The target is an ABC transporter from Bacillales, possibly a single domain of it.

Target sequence: MIITDKKLIEIYDNWQEKLDADEWYFSNAFESISKDMSSESAFNYIPEVIYILLNLYEDYLIWETLYFLIDLYRIAETTEIHPTLDKNWSALREHIQKYEDSYSTPYQELKRFLRIKK

Starting nanobody sequence: EVQLVESGGGLVQPGGSLRLSCAASGFLFELWYMSWVRQAPGKGLEWVATINFDGDSTDYVDSVKGRFTISRDNAKKSLYLQMNSLRAEDTAVYYCAKVLNESGQERSRGQGTLVTVSS

Structure prediction before any mutation:
């Protein structure tokens, strides 16, 4: 597993306390990472988000982070499945299903966005 | 260069209909959420409607529900607003906007097209 960006990891530290203090916490935190990204940088950042998703154990965090992944693809201006996502898709699907009922809106949106059939 | 060009505005009587169009270029239109926003004379911007990237989900401000329909044609890179049963309070400049997600984070907006609803 590749070393994950500390700025991304820190978003999840004490997240309930941060969210209680600011209802826009996740939106603001993810935007602070993405707002200066080029399309190329956004695409190359996708592995960081995949690795974080595989290590999240809370339904709400997975939900928020899936929307961030889709946002990165929009910034990247592509629907090309990143090699890291392709390689880890089965593990990611199984992980998401353990913590969500696999029918979450962002999970279904990601599949439609990238045209993933499984 | 991102371009959003609105058209189809005009003068219409109350109860009438108009169809607004927005031609998009310079970005992968089919990846983005799109919105219509409007600005009545002397007032602030008001969100009107949003459509997701593939058209599966739409949302509207309460004052236009049942009267307005947002739609998109990704092959033509075009966004539409069908406006029926128009009222005087619908008078505004209508703008097409490229938005990042459901939160409505606007990344680009067009020049607008004027809709006047008057007897």
């Amino acid at each position: 597993m590749i070393i994950t960006d500390k700025k991304l990891i820190e978003i999840y530290d004490n997240w309930q306390e941060k969210l209680d203090a600011d209802e826009w916490y996740f939106s603001n935190a993810f935007e602070s990472i993405s707002k200066d990204m080029s399309s190329e940088s956004a695409f190359n950042y996708i592995p960081e988000v995949i690795y974080i998703l595989l290590n999240l154990y809370e339904d709400y965090l997975i939900w928020e982070t899936l929307y961030f992944l889709i946002d990165l693809y929009r910034i990247a201006e592509t629907t090309e499945i990143h090699p890291t996502l392709d390689k880890n898709w089965s593990a990611l699907r199984e992980h998401i299903q353990k913590y969500e009922d696999s029918y979450s809106t962002p999970y279904q949106e990601l599949k439609r966005f990238l045209r993933i059939k499984k | 260069e991102v371009q959003l060009v609105e058209s189809g505005g005009g003068l219409v009587q109350p109860g009438g209909s108009l169809r607004l169009s927005c031609a998009a270029s310079g970005f992968l239109f089919e990846l983005w959420y799109m919105s219509w926003v409007r600005q009545a004379p002397g007032k602030g911007l008001e969100w009107v409607a949003t459509i997701n990237f593939d058209g599966d989900s739409t949302d509207y401000v309460d004052s236009v529900k049942g009267r307005f329909t947002i739609s998109r044609d990704n092959a033509k890179k075009s966004l539409y607003l069908q406006m029926n049963s128009l009222r005087a309070e619908d008078t505004a400049v209508y703008y097409c906007a490229k938005v990042l997600n459901e939160s409505g984070q606007e990344r680009s907006r067009g020049q607008g097209t004027l809709v006047t609803v008057s007897s």

All structures and outcomes here were predicted by computer, and none was confirmed by experiment.

The first trial made the swap L100N in the binder's CDR3 loop (numbering is sequential along each chain). Leu100 lay against the target's Asp71 and Arg74, and its backbone hydrogen-bonded to that arginine. The predicted effect on binding was unfavorable, so the starting design remained the baseline. The variant could not be placed reliably on the target. Leucine probably offered a nonpolar surface to the stem of Arg74 that asparagine could not match.

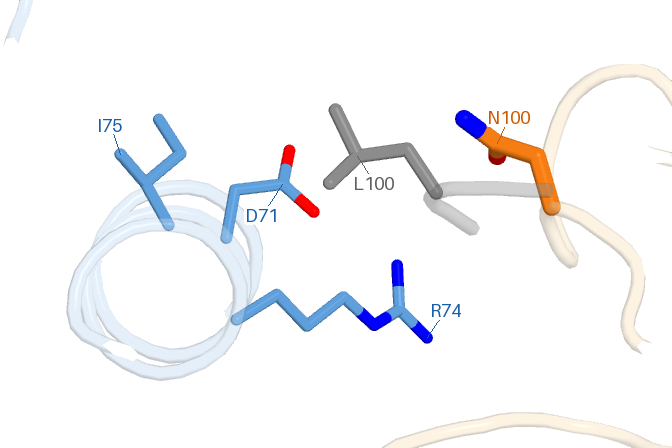
L100N is shown with the old side chain in gray, the new one in orange, and target residues Asp71, Arg74 and Ile75 in blue. Dashes in these pictures mark polar contacts in a single prediction; the text follows the consensus of the predictions, so the two can differ.

W32K, in CDR1, replaced a tryptophan that rested on the target's Arg74 and hydrogen-bonded to its Glu77. Predicted binding went down, and no dependable complex emerged. Lysine could in principle pair with the glutamate, but losing a broad ring and setting a positive charge beside the arginine may have mattered more.

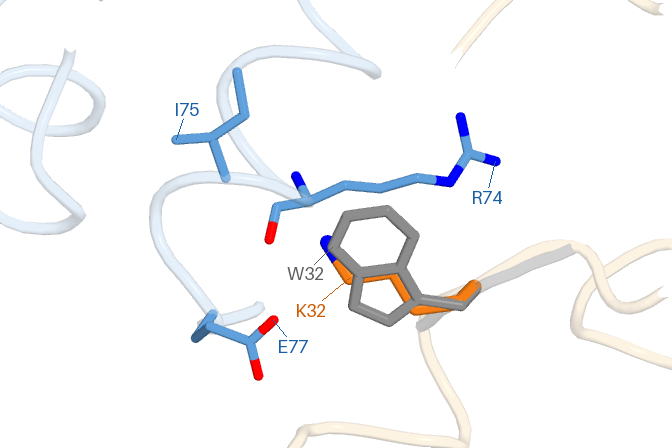
W32K is overlaid on the baseline's pose, with target residues Arg74, Ile75 and Glu77.

L28T changed a CDR1 leucine that touched the target's Glu77 and made a backbone hydrogen bond to it. The variant's modeled affinity seemed lower than the baseline's. Its position on the target was uncertain, though threonine, shorter and branched close to the backbone, may have covered the glutamate less well.

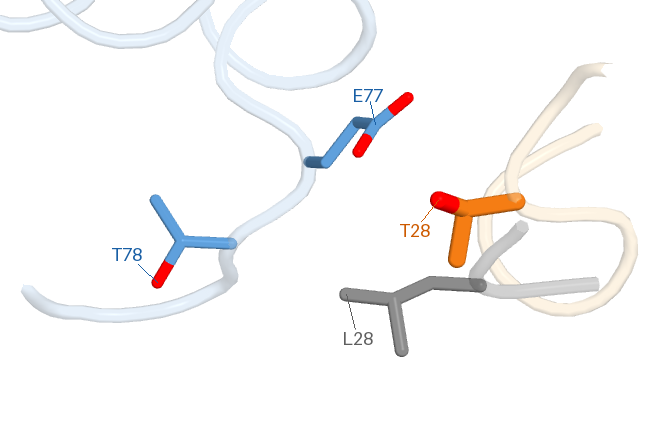
L28T appears beside the target's Glu77 and Thr78.

In CDR2, D54E lengthened an aspartate that formed a salt bridge with the target's Arg112. The swap was expected to lower affinity, and it yielded no trustworthy bound structure. Since the charge was unchanged, the likely issue was geometry: an extra methylene can carry a carboxylate past its partner.

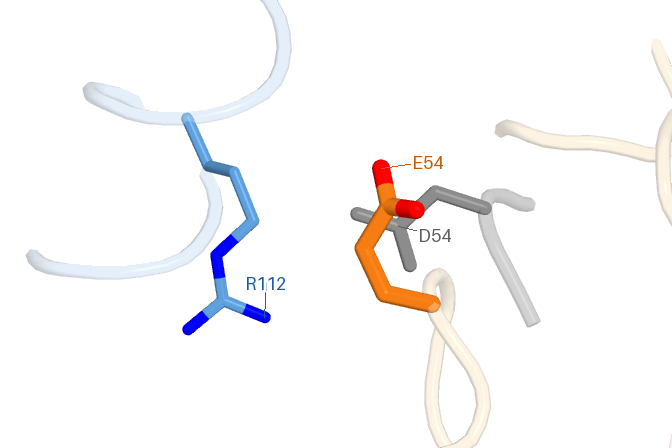
D54E is shown with the target's Arg112.

L31F altered a CDR1 leucine that nestled among the target's Glu77, Thr78 and Phe113 while its backbone hydrogen-bonded to Arg74. As modeled, the swap appeared to impair binding. The new contacts could not be read with confidence, but a rigid ring may have been too bulky for the space leucine occupied.

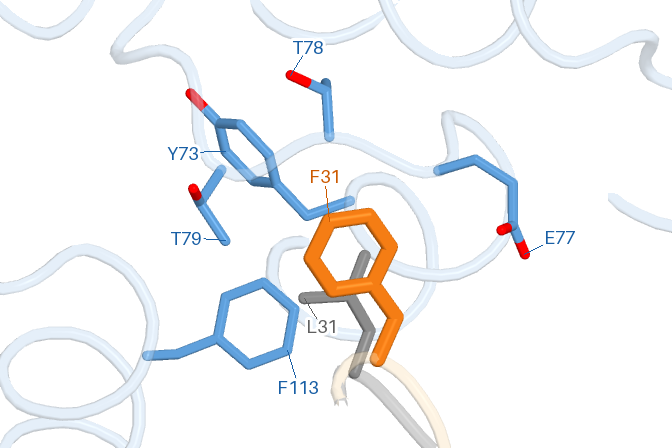
L31F is overlaid on the baseline's pose, among target residues Tyr73, Glu77, Thr78, Thr79 and Phe113.

L28N returned to the binder's Leu28, with its packing and backbone hydrogen bond to the target's Glu77. The computed effect on binding was unfavorable. Like threonine, asparagine left the binder's placement unresolved, suggesting that a small polar group was a poor substitute for leucine's hydrocarbon here.

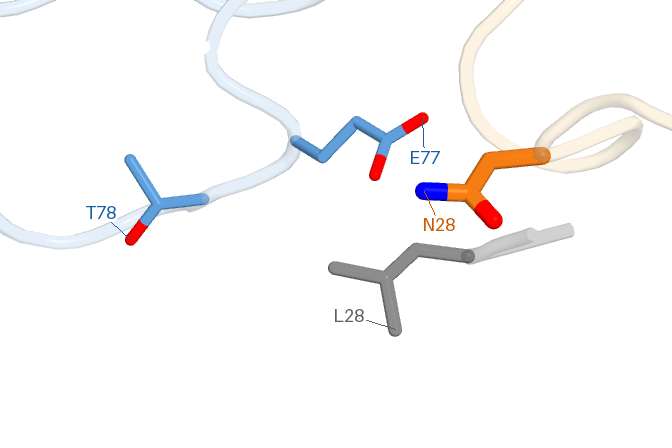
L28N is drawn next to target residues Glu77 and Thr78.

F53Y added a hydroxyl to the CDR2 phenylalanine that sat against the target's Glu109, Arg112 and Phe113. Binding went down in the prediction, with no clear docking arrangement. The hydroxyl may have crowded the site or been shielded from water without gaining a partner. The starting design was still the baseline.

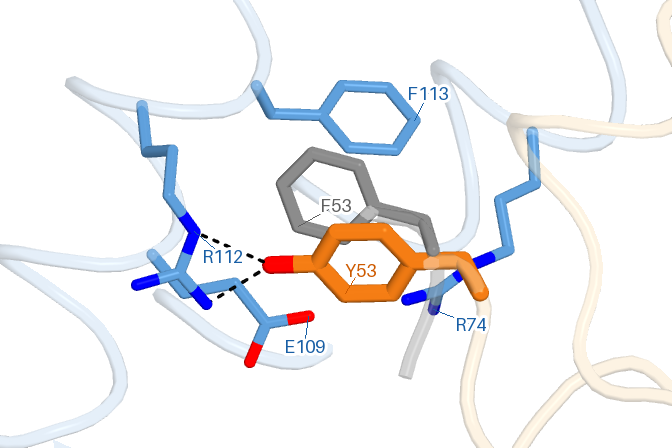
F53Y is shown among the target's Arg74, Glu109, Arg112 and Phe113.

E102Y replaced a CDR3 glutamate that only grazed the target's Tyr67. The variant's predicted affinity was far higher, and it became the baseline. Tyr102 itself held no consistent contact in this model, so its own contacts did not explain the gain. Elsewhere, the binder's Asp56 settled against the target's Arg112, and the binder's Arg107 gained a salt bridge to the target's Glu31. Removing a negative charge near an acidic surface may have helped the whole nanobody sit better.

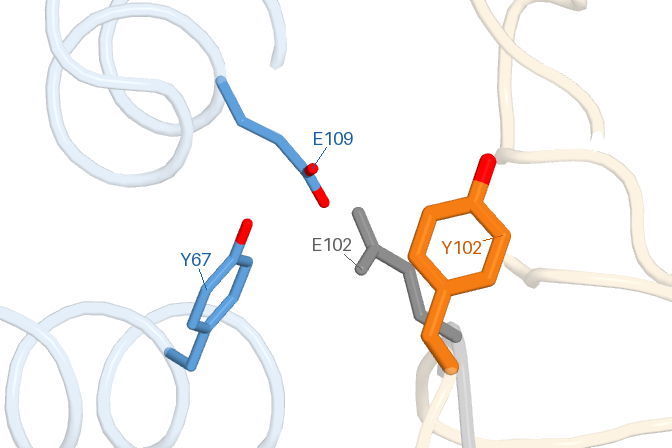
E102Y appears with target residues Tyr67 and Glu109.

R107G removed the CDR3 side chain that now paired with the target's Glu31. This was expected to lower affinity sharply, and the swap was not kept. No reliable complex was predicted. Glycine cannot form the salt bridge and also loosens the backbone, and either could have contributed.

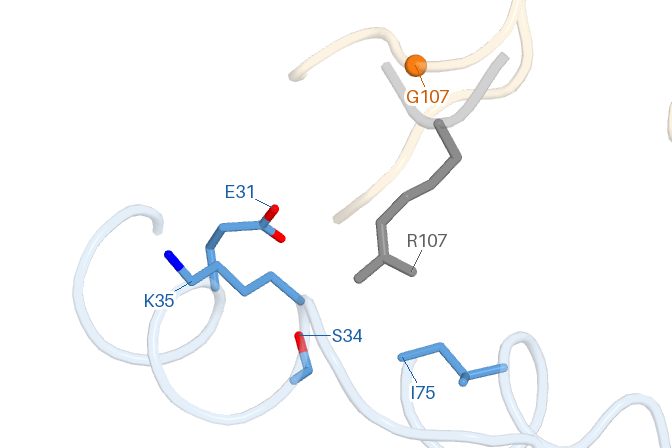
R107G is overlaid on the baseline's pose, near the target's Glu31, Ser34, Lys35 and Ile75.

Q105K changed a CDR3 glutamine that leaned on the target's Ser27 and hydrogen-bonded to that serine's backbone. In the model, it appeared to impair binding. Lys105 bonded to the target's Asn28 instead, and the binder's Asp56 lost its packing against the target's Arg112. The longer side chain may have traded a useful contact for a poorer one.

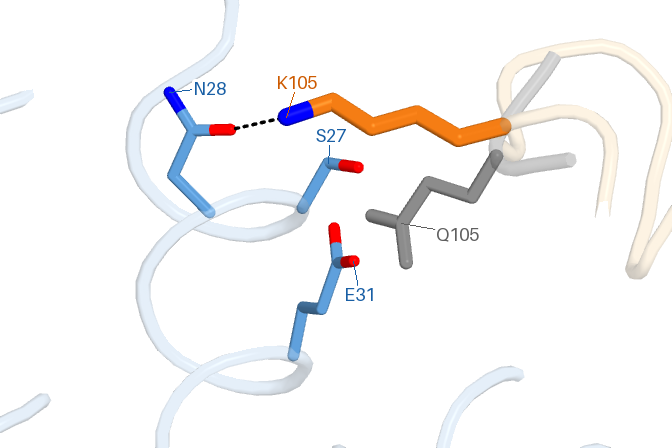
Q105K is shown beside target residues Ser27, Asn28 and Glu31.

Y33F took the hydroxyl off a CDR1 tyrosine that lay against the target's Arg74 and Glu109 and hydrogen-bonded to the latter. The predicted effect on binding was strongly unfavorable, and the variant had no convincing placement. Because the ring was retained, the result pointed to the hydroxyl's bond with Glu109 as an important anchor.

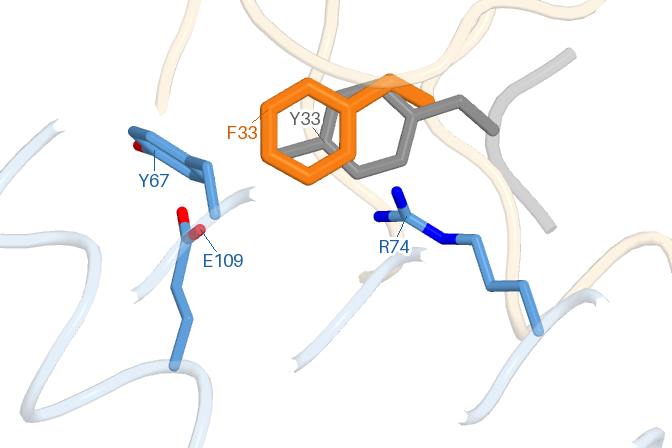
Y33F is drawn with the target's Tyr67, Arg74 and Glu109.

Q105N shortened the binder's Gln105, which touched the target's Ser27 and bonded to its backbone. Predicted binding went up, and the swap joined E102Y in the baseline. Asn105 hydrogen-bonded to Ser27, though it no longer packed against it. Set beside the lysine result, this suggested that a short, neutral amide held the serine with less flexibility to give up on binding.

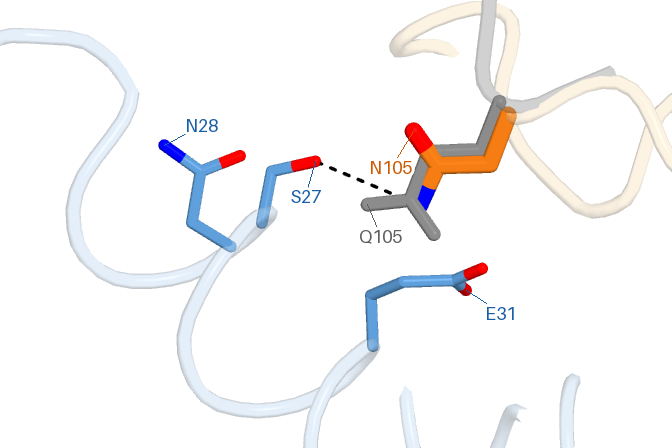
Q105N appears beside target residues Ser27, Asn28 and Glu31.

L28F put an aromatic ring in place of the binder's Leu28, still resting on the target's Glu77 and bonded to it through the backbone. Modeled affinity seemed lower than the baseline's. Phe28 kept the packing but lost the hydrogen bond, perhaps because its bulk shifted the main chain. Together with the threonine and asparagine variants, this implied a preference for a nonpolar side chain of moderate size.

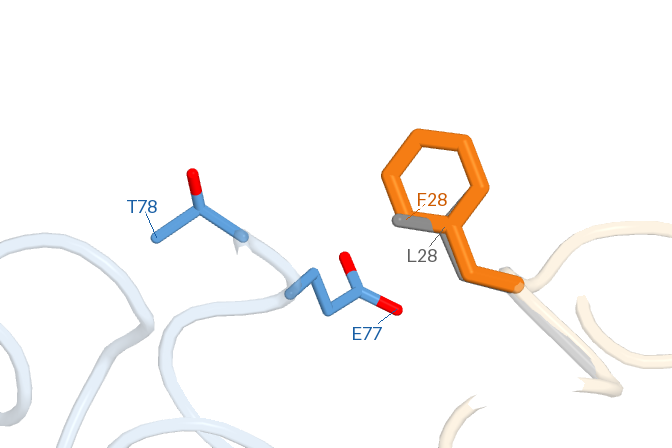
L28F is shown with the target's Glu77 and Thr78.

N101H exchanged a CDR3 asparagine that touched and hydrogen-bonded to the target's Asp71. It was expected to leave affinity about the same, and the baseline kept asparagine. His101 lay against the target's Tyr67 and bonded to Asp71 through its backbone. Meanwhile, the binder's Leu100 and Ser103 lost their hydrogen bonds to the target's Arg74 and Ser27, respectively, and the binder's Arg107 came away from the target's Ile75. Gains and losses plausibly canceled.

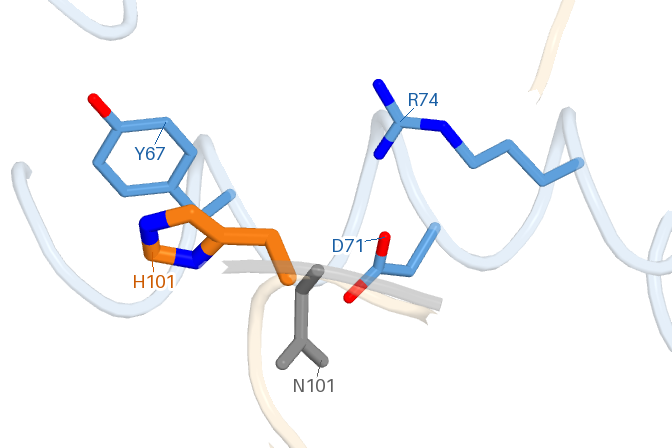
N101H is drawn among target residues Tyr67, Asp71 and Arg74.

S103R replaced a CDR3 serine that sat against the target's Trp24 and hydrogen-bonded to its Ser27. As modeled, the swap appeared to enhance binding, and it was carried into the baseline. Arg103 lay along Ser27 and formed salt bridges with the target's Glu64 and Asp71. Its length and positive charge probably let it engage an acidic patch beyond serine's reach.

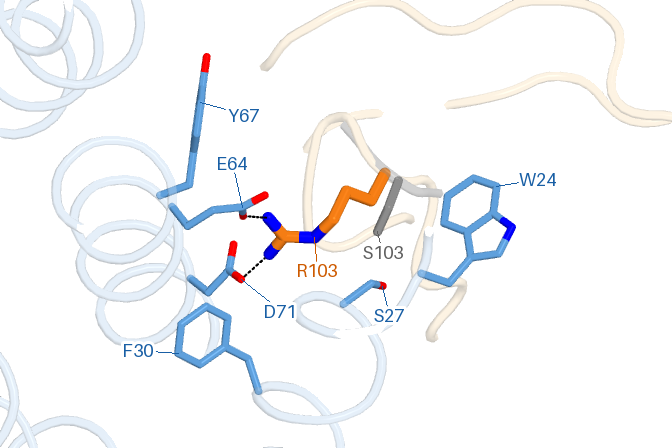
S103R is shown with the target's Trp24, Ser27, Phe30, Glu64, Tyr67 and Asp71.

R107G was then tried on this baseline, where the binder's Arg107 paired with the target's Glu31, hydrogen-bonded to its Ser34 and rested on its Ile75. Predicted binding fell steeply, so arginine stayed. The variant again could not be docked with confidence, which suggested that the new salt bridges from the binder's Arg103 could not stand in for this attachment.

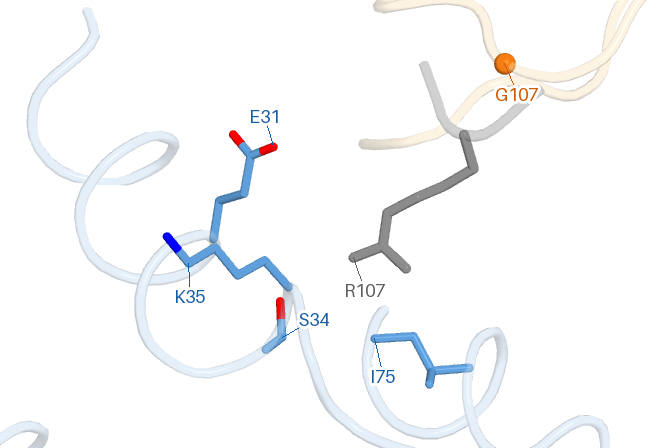
R107G appears with target residues Glu31, Ser34, Lys35 and Ile75.

The best design in the series carried E102Y, S103R and Q105N, all in CDR3. It ranked far above the start in predicted binding, and its interface was modeled with confidence. In this complex the binder's Tyr102 lay against the target's Trp63 and Tyr67, contacts it had not held steadily when first introduced.

Final sequence: EVQLVESGGGLVQPGGSLRLSCAASGFLFELWYMSWVRQAPGKGLEWVATINFDGDSTDYVDSVKGRFTISRDNAKKSLYLQMNSLRAEDTAVYYCAKVLNYRGNERSRGQGTLVTVSS

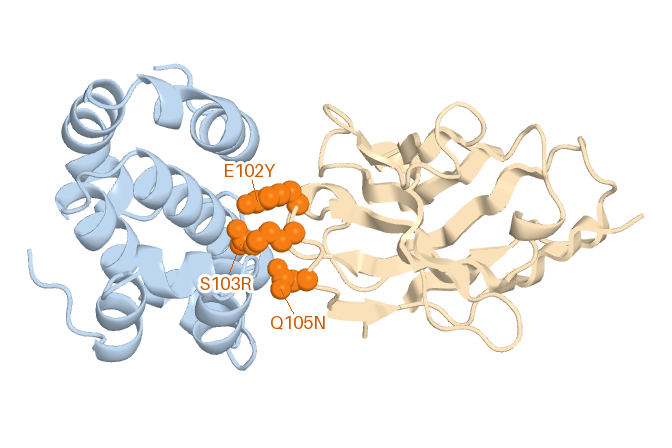
The whole final complex is shown with the target in pale blue, the binder in pale orange, and the side chains that differ from the start as orange spheres.

The predictions favor a binder that surrounds the target's Arg74 and Glu77 with nonpolar and aromatic side chains, backed by hydrogen bonds. On the binder, that means leucine at positions 28, 31 and 100, tryptophan at 32, and tyrosine at 33, whose hydroxyl reaches the target's Glu109. In CDR2 they favor phenylalanine at 53, against the target's Arg112 and Phe113, and a short acid at 54 to pair with that arginine. The binder's Asp56 shares this pairing, though it was never varied.

In CDR3 they favor arginine at 103 for the target's Glu64 and Asp71, and at 107 for its Glu31. Binder position 102 does much better with tyrosine than with glutamate, 105 suits a short amide directed at the target's Ser27, and 101 accepts asparagine or histidine.

The largest predicted penalties come from stripping the binder of its Arg107 side chain or its Tyr33 hydroxyl. The models also disfavor small polar residues at binder positions 28 and 100, lysine at 32 or 105, and extra bulk or length at 28, 31, 53 and 54, even where the swap looks conservative.